A nanobody against a bacterial FeS assembly SUF system protein

This site on a bacterial FeS assembly SUF system protein posed a problem of mixed chemistry. One helix presented aliphatic side chains flanked by glutamines, a second region carried histidines and carboxylates, and a long loop was rich in proline and glycine. A binder had to cover nonpolar surface while compensating any polar groups it removed from water.

Target sequence: MEPLRRRFPLGAATGEGGEVAPTPAAPPHPGGGPPGTCAPACEPLRQRVIAALHTVHDPELPADLVELGLVYRLDVEAGGQVAIAMTLTAPGCPVAQTFPGEVEQTVRQVAGVTEAKVTLVWDPPWGPDRMSQVARLQVGML

Starting nanobody: QVQLVESGGGLVQAGGSLRLSCAASGSISSFKVAGWYRQAPGKQRELVAAINRKGNIVYADSVKGRFTLSRDNAKNTVYLQMNSLKPEDTAVYYCNVIEGGHYWGQGTQVTVSS

In silico complex, binder last:
Amino acid sequence: MEPLRRRFPLGAATGEGGEVAPTPAAPPHPGGGPPGTCAPACEPLRQRVIAALHTVHDPELPADLVELGLVYRLDVEAGGQVAIAMTLTAPGCPVAQTFPGEVEQTVRQVAGVTEAKVTLVWDPPWGPDRMSQVARLQVGML
Amino acid sequence: QVQLVESGGGLVQAGGSLRLSCAASGSISSFKVAGWYRQAPGKQRELVAAINRKGNIVYADSVKGRFTLSRDNAKNTVYLQMNSLKPEDTAVYYCNVIEGGHYWGQGTQVTVSS
């Protein structure tokens, strides 16, 4: 497998609308999950959501979207409302129109989730430096 | 599915050694990545060491030179040799394998007394 850094140009995407302002880029976090809000009472739900997100793989890279660092923010409310800010490795690729819906559908299937919303964000742009060490092992960068 | 059996944890004095083992069984044909994480009380779970199919290994900076990850592919087992143990290595250690998703063991306690 070729090194990731040269396969996916960043930038070109236009985030025309809507929801904005993810916090600073999430570090790779194999045990803690993406940053965001979650009261202590919803932590079990948050962990189930994170586990579900680990089952969603990028169609081109052999790693899940959490390990790739594509989830910039995960907010979970006590009533089961889940909001996800995420990006894509290649905003112009065909899956950009369907992948957020796949993520929403996966999260909605988690017990305790009442609402799931995925917002695509493009700032900061994704790069290989957002990948966890484990993701880098999975894609062959190490 | 995949079942992970961890062993080798315990109580040891600072400067001592332990060897952790994690055997995978069930319907898994091979690991994409296998390794160990740890979680100290009140802290997030953190990567300790991981190995991929090619044999490339990554270590956390805090354990480099002291811990050695190895693998026996015939037994679907990974080992973590922990030398020169320090009190800050005290944690629950979790085996992790990746094959389509993450699989976790139940954890084994490592306690390093000063």
């Amino acid at each position: 497998m070729e090194p990731l850094r040269r396969r996916f140009p960043l930038g070109a995407a236009t985030g025309e609308g809507g929801e904005v302002a993810p916090t600073p880029a999430a570090p790779p976090h194999p045990g803690g999950g993406p940053p965001g809000t979650c009261a202590p009472a919803c932590e079990p739900l948050r962990q189930r959501v994170i586990a579900a997100l680990h089952t969603v793989h990028d169609p081109e890279l052999p790693a899940d979207l959490v390990e790739l660092g594509l989830v910039y923010r995960l907010d979970v409310e006590a009533g089961g409302q889940v909001a996800i800010a995420m990006t894509l490795t290649a905003p112009g690729c065909p899956v950009a129109q369907t992948f957020p819906g796949e993520v929403e559908q996966t999260v909605r299937q988690v017990a305790g989730v009442t609402e799931a919303k995925v917002t695509l964000v493009w700032d900061p742009p994704w790069g290989p430096d957002r990948m966890s060490q484990v993701a880098r092992l999975q894609v062959g960068m190490l | 599915q995949v079942q992970l059996v961890e062993s080798g944890g315990g109580l040891v004095q600072a400067g001592g050694s332990l060897r952790l083992s994690c055997a995978a069984s069930g319907s898994i044909s091979s690991f994409k990545v296998a390794g160990w994480y740890r979680q100290a009380p009140g802290k997030q779970r953190e990567l300790v060491a991981a190995i991929n199919r090619k044999g490339n290994i990554v270590y956390a900076d805090s354990v480099k030179g002291r811990f050695t990850l190895s693998r026996d592919n015939a037994k679907n087992t990974v080992y973590l040799q922990m030398n020169s143990l320090k009190p800050e290595d005290t944690a629950v250690y979790y085996c992790n394998v990746i094959e389509g998703g993450h699989y976790w063991g139940q954890g084994t306690q490592v306690t390093v007394s000063s």

Nothing was tested at the bench, and all structures and effects on binding were computational predictions. Numbering runs sequentially along each chain and follows no antibody scheme.

In the starting model, nanobody Val33, Leu47, Val58 and Ile98 lay against the target helix bearing Gln133, Val134, Leu137 and Gln138. In CDR2, Asn52 hydrogen-bonded to the backbone of target Leu137, and Asn56 touched target Leu142. In CDR3, the Gly100 backbone hydrogen-bonded to target His57, and His102 to target Glu67. Each mutant was made from, and compared with, the best nanobody so far, called the reference.

1. Gly101Phe ranked worse than the starting design, which remained the reference. This CDR3 glycine had made no steady contact with the target, and the mutant could not be placed with confidence, so no contacts were available to explain the loss.

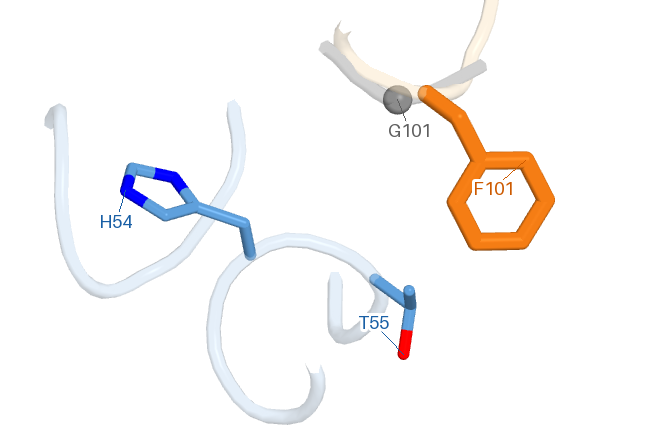
Gly101Phe laid onto the earlier pose near target His54 and Thr55, with the old side chain gray, the new one orange and target residues blue. Dashes in these pictures mark polar contacts in a single prediction; a bond that most other predictions lack is treated as absent in the text.

2. Gly100Lys was expected to be a stronger binder and became the reference. The backbone hydrogen bond to target His57 persisted, the pose shifted, and nanobody Val33 gained contact with target Val134. Since the lysine side chain found no partner, the benefit may have come from a change in the conformation of CDR3.

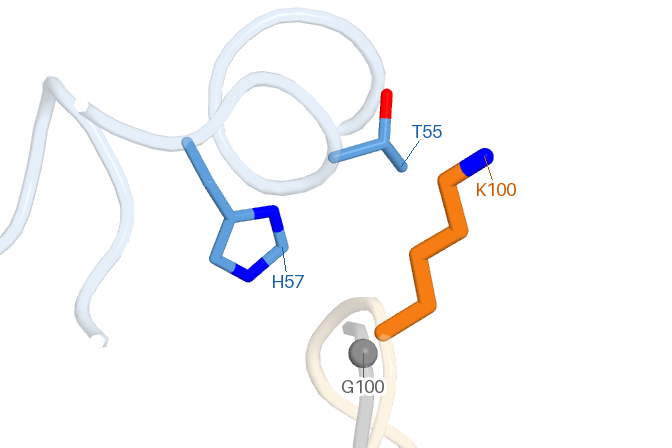
Gly100Lys with target Thr55 and His57.

3. Ile98Leu ranked far worse and was discarded. The CDR3 isoleucine had rested against target Gln138, whereas leucine gave no reliable complex. The two are isomers of similar hydrophobicity, which suggested that shape mattered here, perhaps the branch next to the backbone in isoleucine.

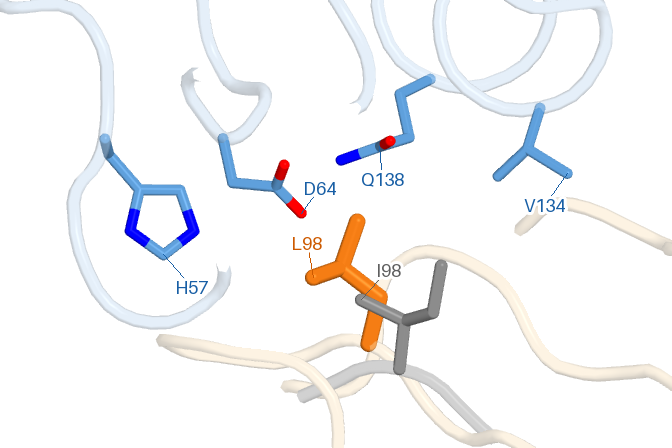
Ile98Leu with target His57, Asp64, Val134 and Gln138.

4. Lys32Arg+Ala50Gly gave a weaker predicted binder and was not kept. In CDR1, Lys32 had hydrogen-bonded to target His57, while arginine instead lay against target Pro62 and bonded to its backbone. In CDR2, Ala50 had grazed target Val134 and Leu137, and glycine grazed only the latter. Nanobody Val33 and Leu47 also lost contact with target Val134 and Gln133, respectively. A looser fit on the helix was a plausible cause, attributable to neither mutation alone.

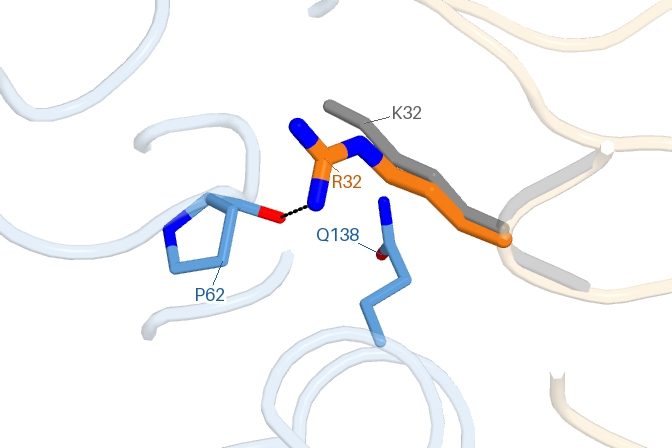
Lys32Arg with target Pro62 and Gln138, the old binder laid onto the new pose.

5. Asn56Arg+His102Gln ranked far worse, leaving the reference unchanged. Asn56 had touched target Leu142, and His102 had packed against target His54 while hydrogen-bonding to Glu67. No dependable pose emerged for the mutant. Glutamine may have been a poor substitute for a ring serving both roles, but the long, charged arginine could equally have been responsible.

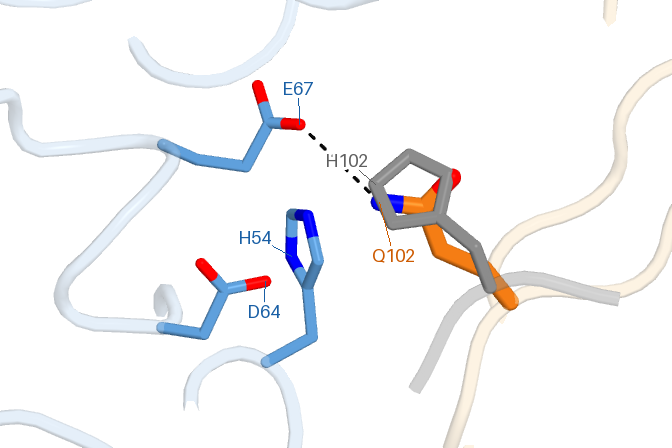
His102Gln with target His54, Asp64 and Glu67.

6. Gly101Phe, now made alongside Lys100, ranked better and was carried forward. Glycine had only brushed target His54 and Thr55, whereas the phenyl ring packed against Val20, Ala21, Pro22, Thr55 and His57, a patch with ample nonpolar surface. The pose shifted: framework Gln44 met target Gly32, and nanobody Arg45 and Asn56 hydrogen-bonded to the backbones of target Pro28 and Leu142, respectively, although Val33 left target Val134. Only Lys100 distinguished this mutant from the first, so the value of the ring depended on its neighbor, possibly through the positioning of CDR3.

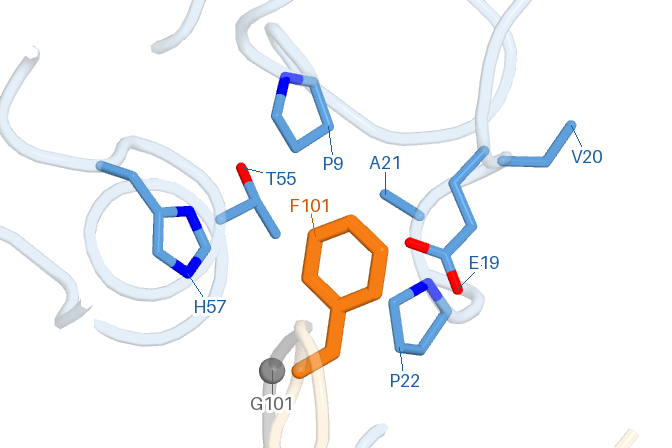
Gly101Phe with target Val20, Ala21, Pro22, Thr55 and His57, the old binder laid onto the new pose.

7. Asn56Asp+Phe101Trp was expected to be a weaker binder and was set aside. In an altered pose, aspartate still touched target Leu142 but lost the hydrogen bond to its backbone, perhaps because a carboxylate lacks the amide's donor. Tryptophan retained target Ala21, Pro22 and Thr55 but lost Val20 and His57, so the larger ring did not extend the packing. Either loss could have mattered.

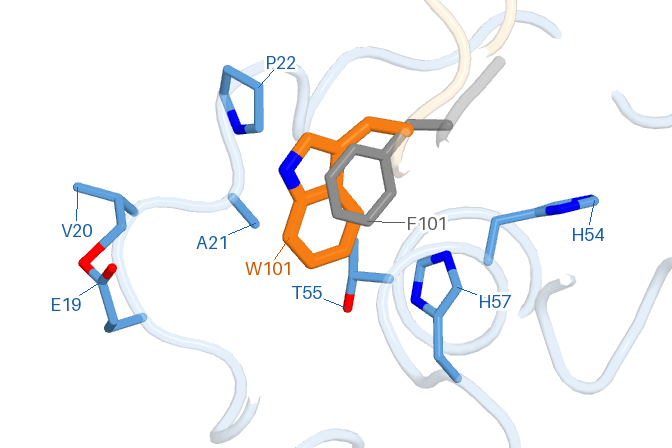
Phe101Trp with target Val20, Ala21, Pro22, Thr55 and His57.

8. With Val33Met+Lys100His the design ranked far worse, and the reference stood. Val33 had sat against target Leu137 and Gln138, while Lys100 by now touched target Glu19 and kept its backbone bond to His57. The mutant's placement was uncertain. Methionine may have crowded the helix, or histidine may have suited the nearby carboxylate less well than a flexible cation did.

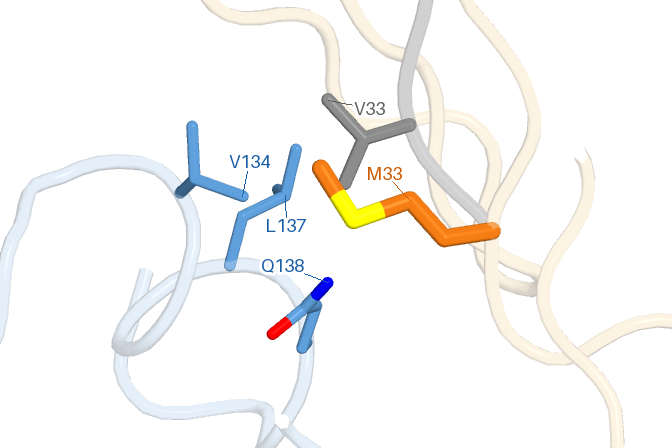
Val33Met with target Val134, Leu137 and Gln138.

9. Lys32Asn+Glu99Gln yielded a stronger predicted binder, the new reference. Lys32 had only grazed target Pro62, and asparagine made no lasting contact. Glu99 had lacked a steady partner, but glutamine packed against target Glu19. As the pose shifted, that glutamate also gained hydrogen bonds with the backbones of nanobody Lys100 and Phe101, and contact with Tyr103. Removing a like charge plausibly let CDR3 approach it, although neither mutation was tested alone.

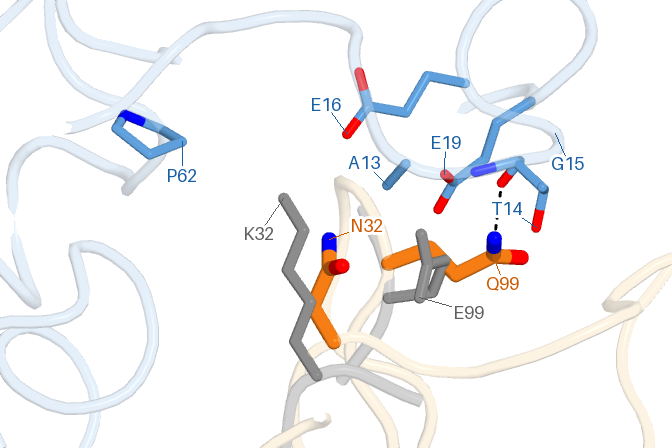
Lys32Asn+Glu99Gln with target Glu16, Glu19 and Pro62.

10. Arg53Ser+Phe101Gly ranked worse and was dropped. Neither residue at CDR2 position 53 engaged the target steadily. Glycine at 101 replaced the ring's broad packing with glancing contacts to target His54 and Thr55. The pose moved, nanobody residues 100, 101 and 103 lost their hydrogen bonds to target Glu19, and Val58 parted from target Leu137. Removal of the ring was the likelier cause, though the pairing left this unproven.

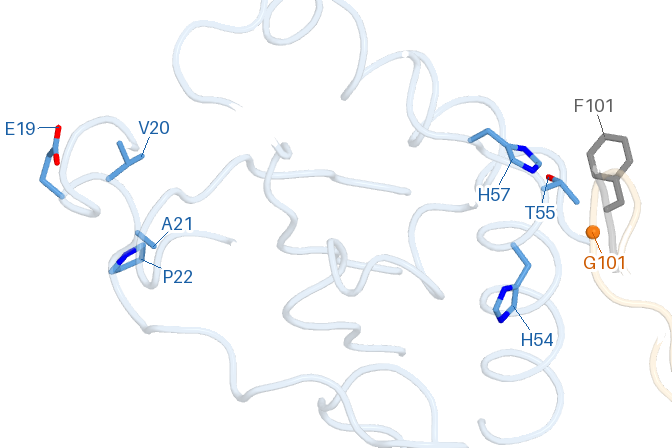
Phe101Gly with target Glu19, Val20, Ala21, Pro22, His54, Thr55 and His57.

11. Asn56Gly+Val58Tyr ranked better, and both mutations were retained. Asn56 had packed against target Leu142, whereas glycine merely brushed it and Leu137. Val58 had contacted target Gln133, Leu137 and Leu142, whereas tyrosine kept only Gln133. An aromatic face can lie favorably against a glutamine amide, and glycine can relieve strain in a turn, but the reduced contacts did not themselves explain the gain.

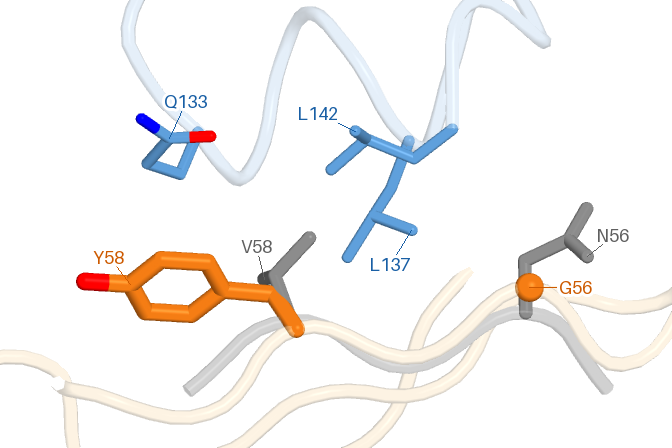
Asn56Gly+Val58Tyr with target Gln133, Leu137 and Leu142.

12. Val33Trp+Ala50Leu was expected to be a far weaker binder and was rejected. Val33 had packed against target Leu137 and Gln138, with Ala50 just reaching Leu137. Enlarging both left no credible pose, which suggested little spare room against the helix, even for hydrophobic groups.

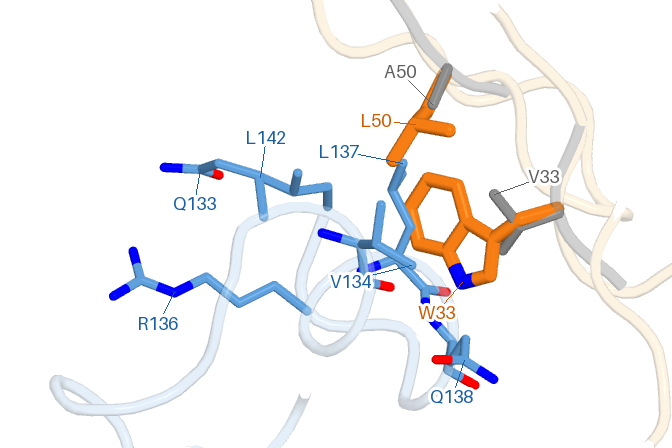
Val33Trp+Ala50Leu laid onto the earlier pose, with target Val134, Leu137 and Gln138.

13. Ala50Lys+Phe101Val ranked far worse and was not adopted. Ala50 had lightly touched target Leu137, while Phe101 had spanned target Glu19 through Pro22, Thr55 and His57. The mutant complex could not be modelled reliably. Lysine may have put bulk and charge beside a nonpolar residue, and valine was probably too short to replace the ring.

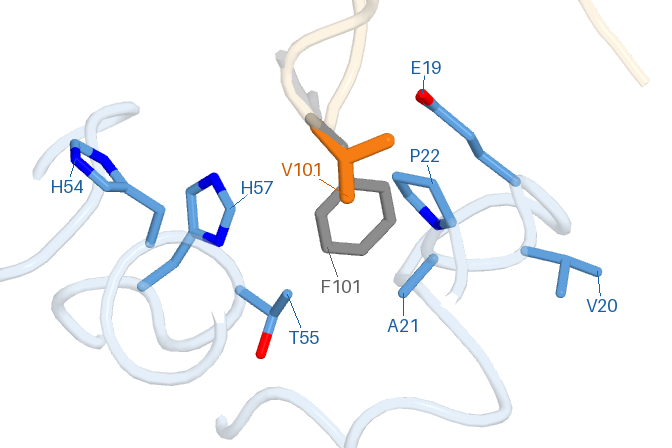
Phe101Val laid onto the earlier pose, with target Glu19 through Pro22, Thr55 and His57.

14. Lys54Phe+Ile98Asn gave a far weaker predicted binder, so the reference held. Lys54 in CDR2 had no regular partner, Ile98 had contacted target Gln138, and the mutant had no trustworthy pose. Replacing the branched hydrocarbon with a polar amide was a plausible cause, in keeping with Ile98Leu, but an effect of Phe54 could not be excluded.

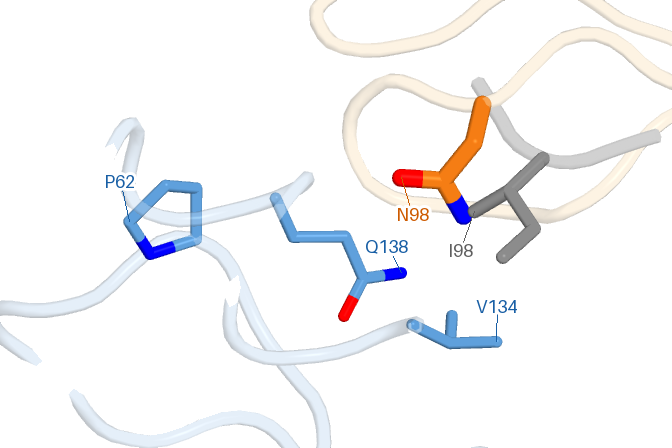
Ile98Asn with target Pro62, Val134 and Gln138.

15. Gly56Glu+Ile98Phe ranked far worse and was discarded. Gly56 had skimmed target Leu137 and Leu142, and Ile98 had lain against Gln138, but no convincing arrangement was found for their replacements. The result again fitted a shape requirement at position 98, although a carboxylate beside the leucines may also have been costly.

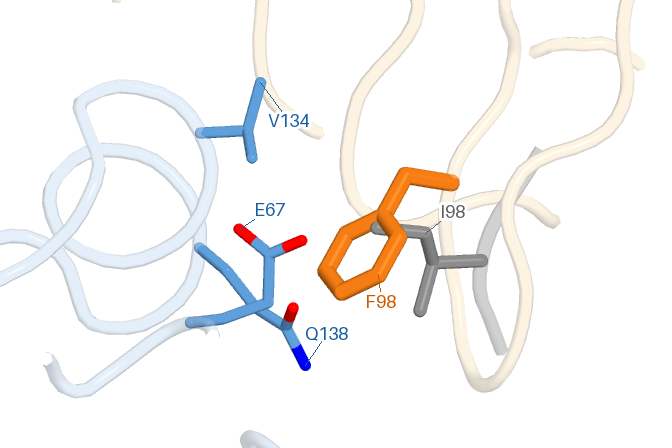
Ile98Phe with target Glu67, Val134 and Gln138.

The best design was mutant 11, which ranked far better than the start and had a confidently predicted interface. It carried Lys32Asn+Asn56Gly+Val58Tyr+Glu99Gln+Gly100Lys+Gly101Phe.

Final nanobody: QVQLVESGGGLVQAGGSLRLSCAASGSISSFNVAGWYRQAPGKQRELVAAINRKGGIYYADSVKGRFTLSRDNAKNTVYLQMNSLKPEDTAVYYCNVIQKFHYWGQGTQVTVSS

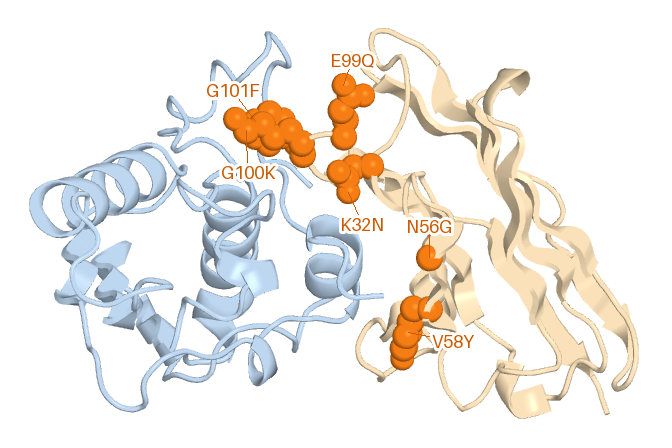
The final complex, with the target pale blue, the nanobody pale orange and side chains that differ from the start as orange spheres.

The predictions favored a CDR3 that joined the target's loop to its histidine-bearing region. This meant phenylalanine at 101, against target Glu19 through Pro22, Thr55 and His57, supported by lysine at 100. The backbones of both residues, together with Tyr103, hydrogen-bonded to target Glu19, beside which neutral Gln99 appeared preferable to glutamate. Nanobody His102 supplied a polar ring that packed against target His54 and bonded to Asp64 and Glu67, while framework Gln39, Gln44 and Arg45 rested on the target loop at His29 and Gly31.

Along the target helix from Gln133 to Gln138, the predictions favored a close fit: isoleucine at nanobody position 98, compact Val33 and Ala50, nonpolar Leu47, the hydrogen-bonding amide of Asn52, and Tyr58 paired with Gly56. They disfavored even leucine at 98. On the less direct evidence of paired mutations, they also argued against larger residues at 33 and 50, charge at 56, and replacement of Lys100, Phe101 or His102.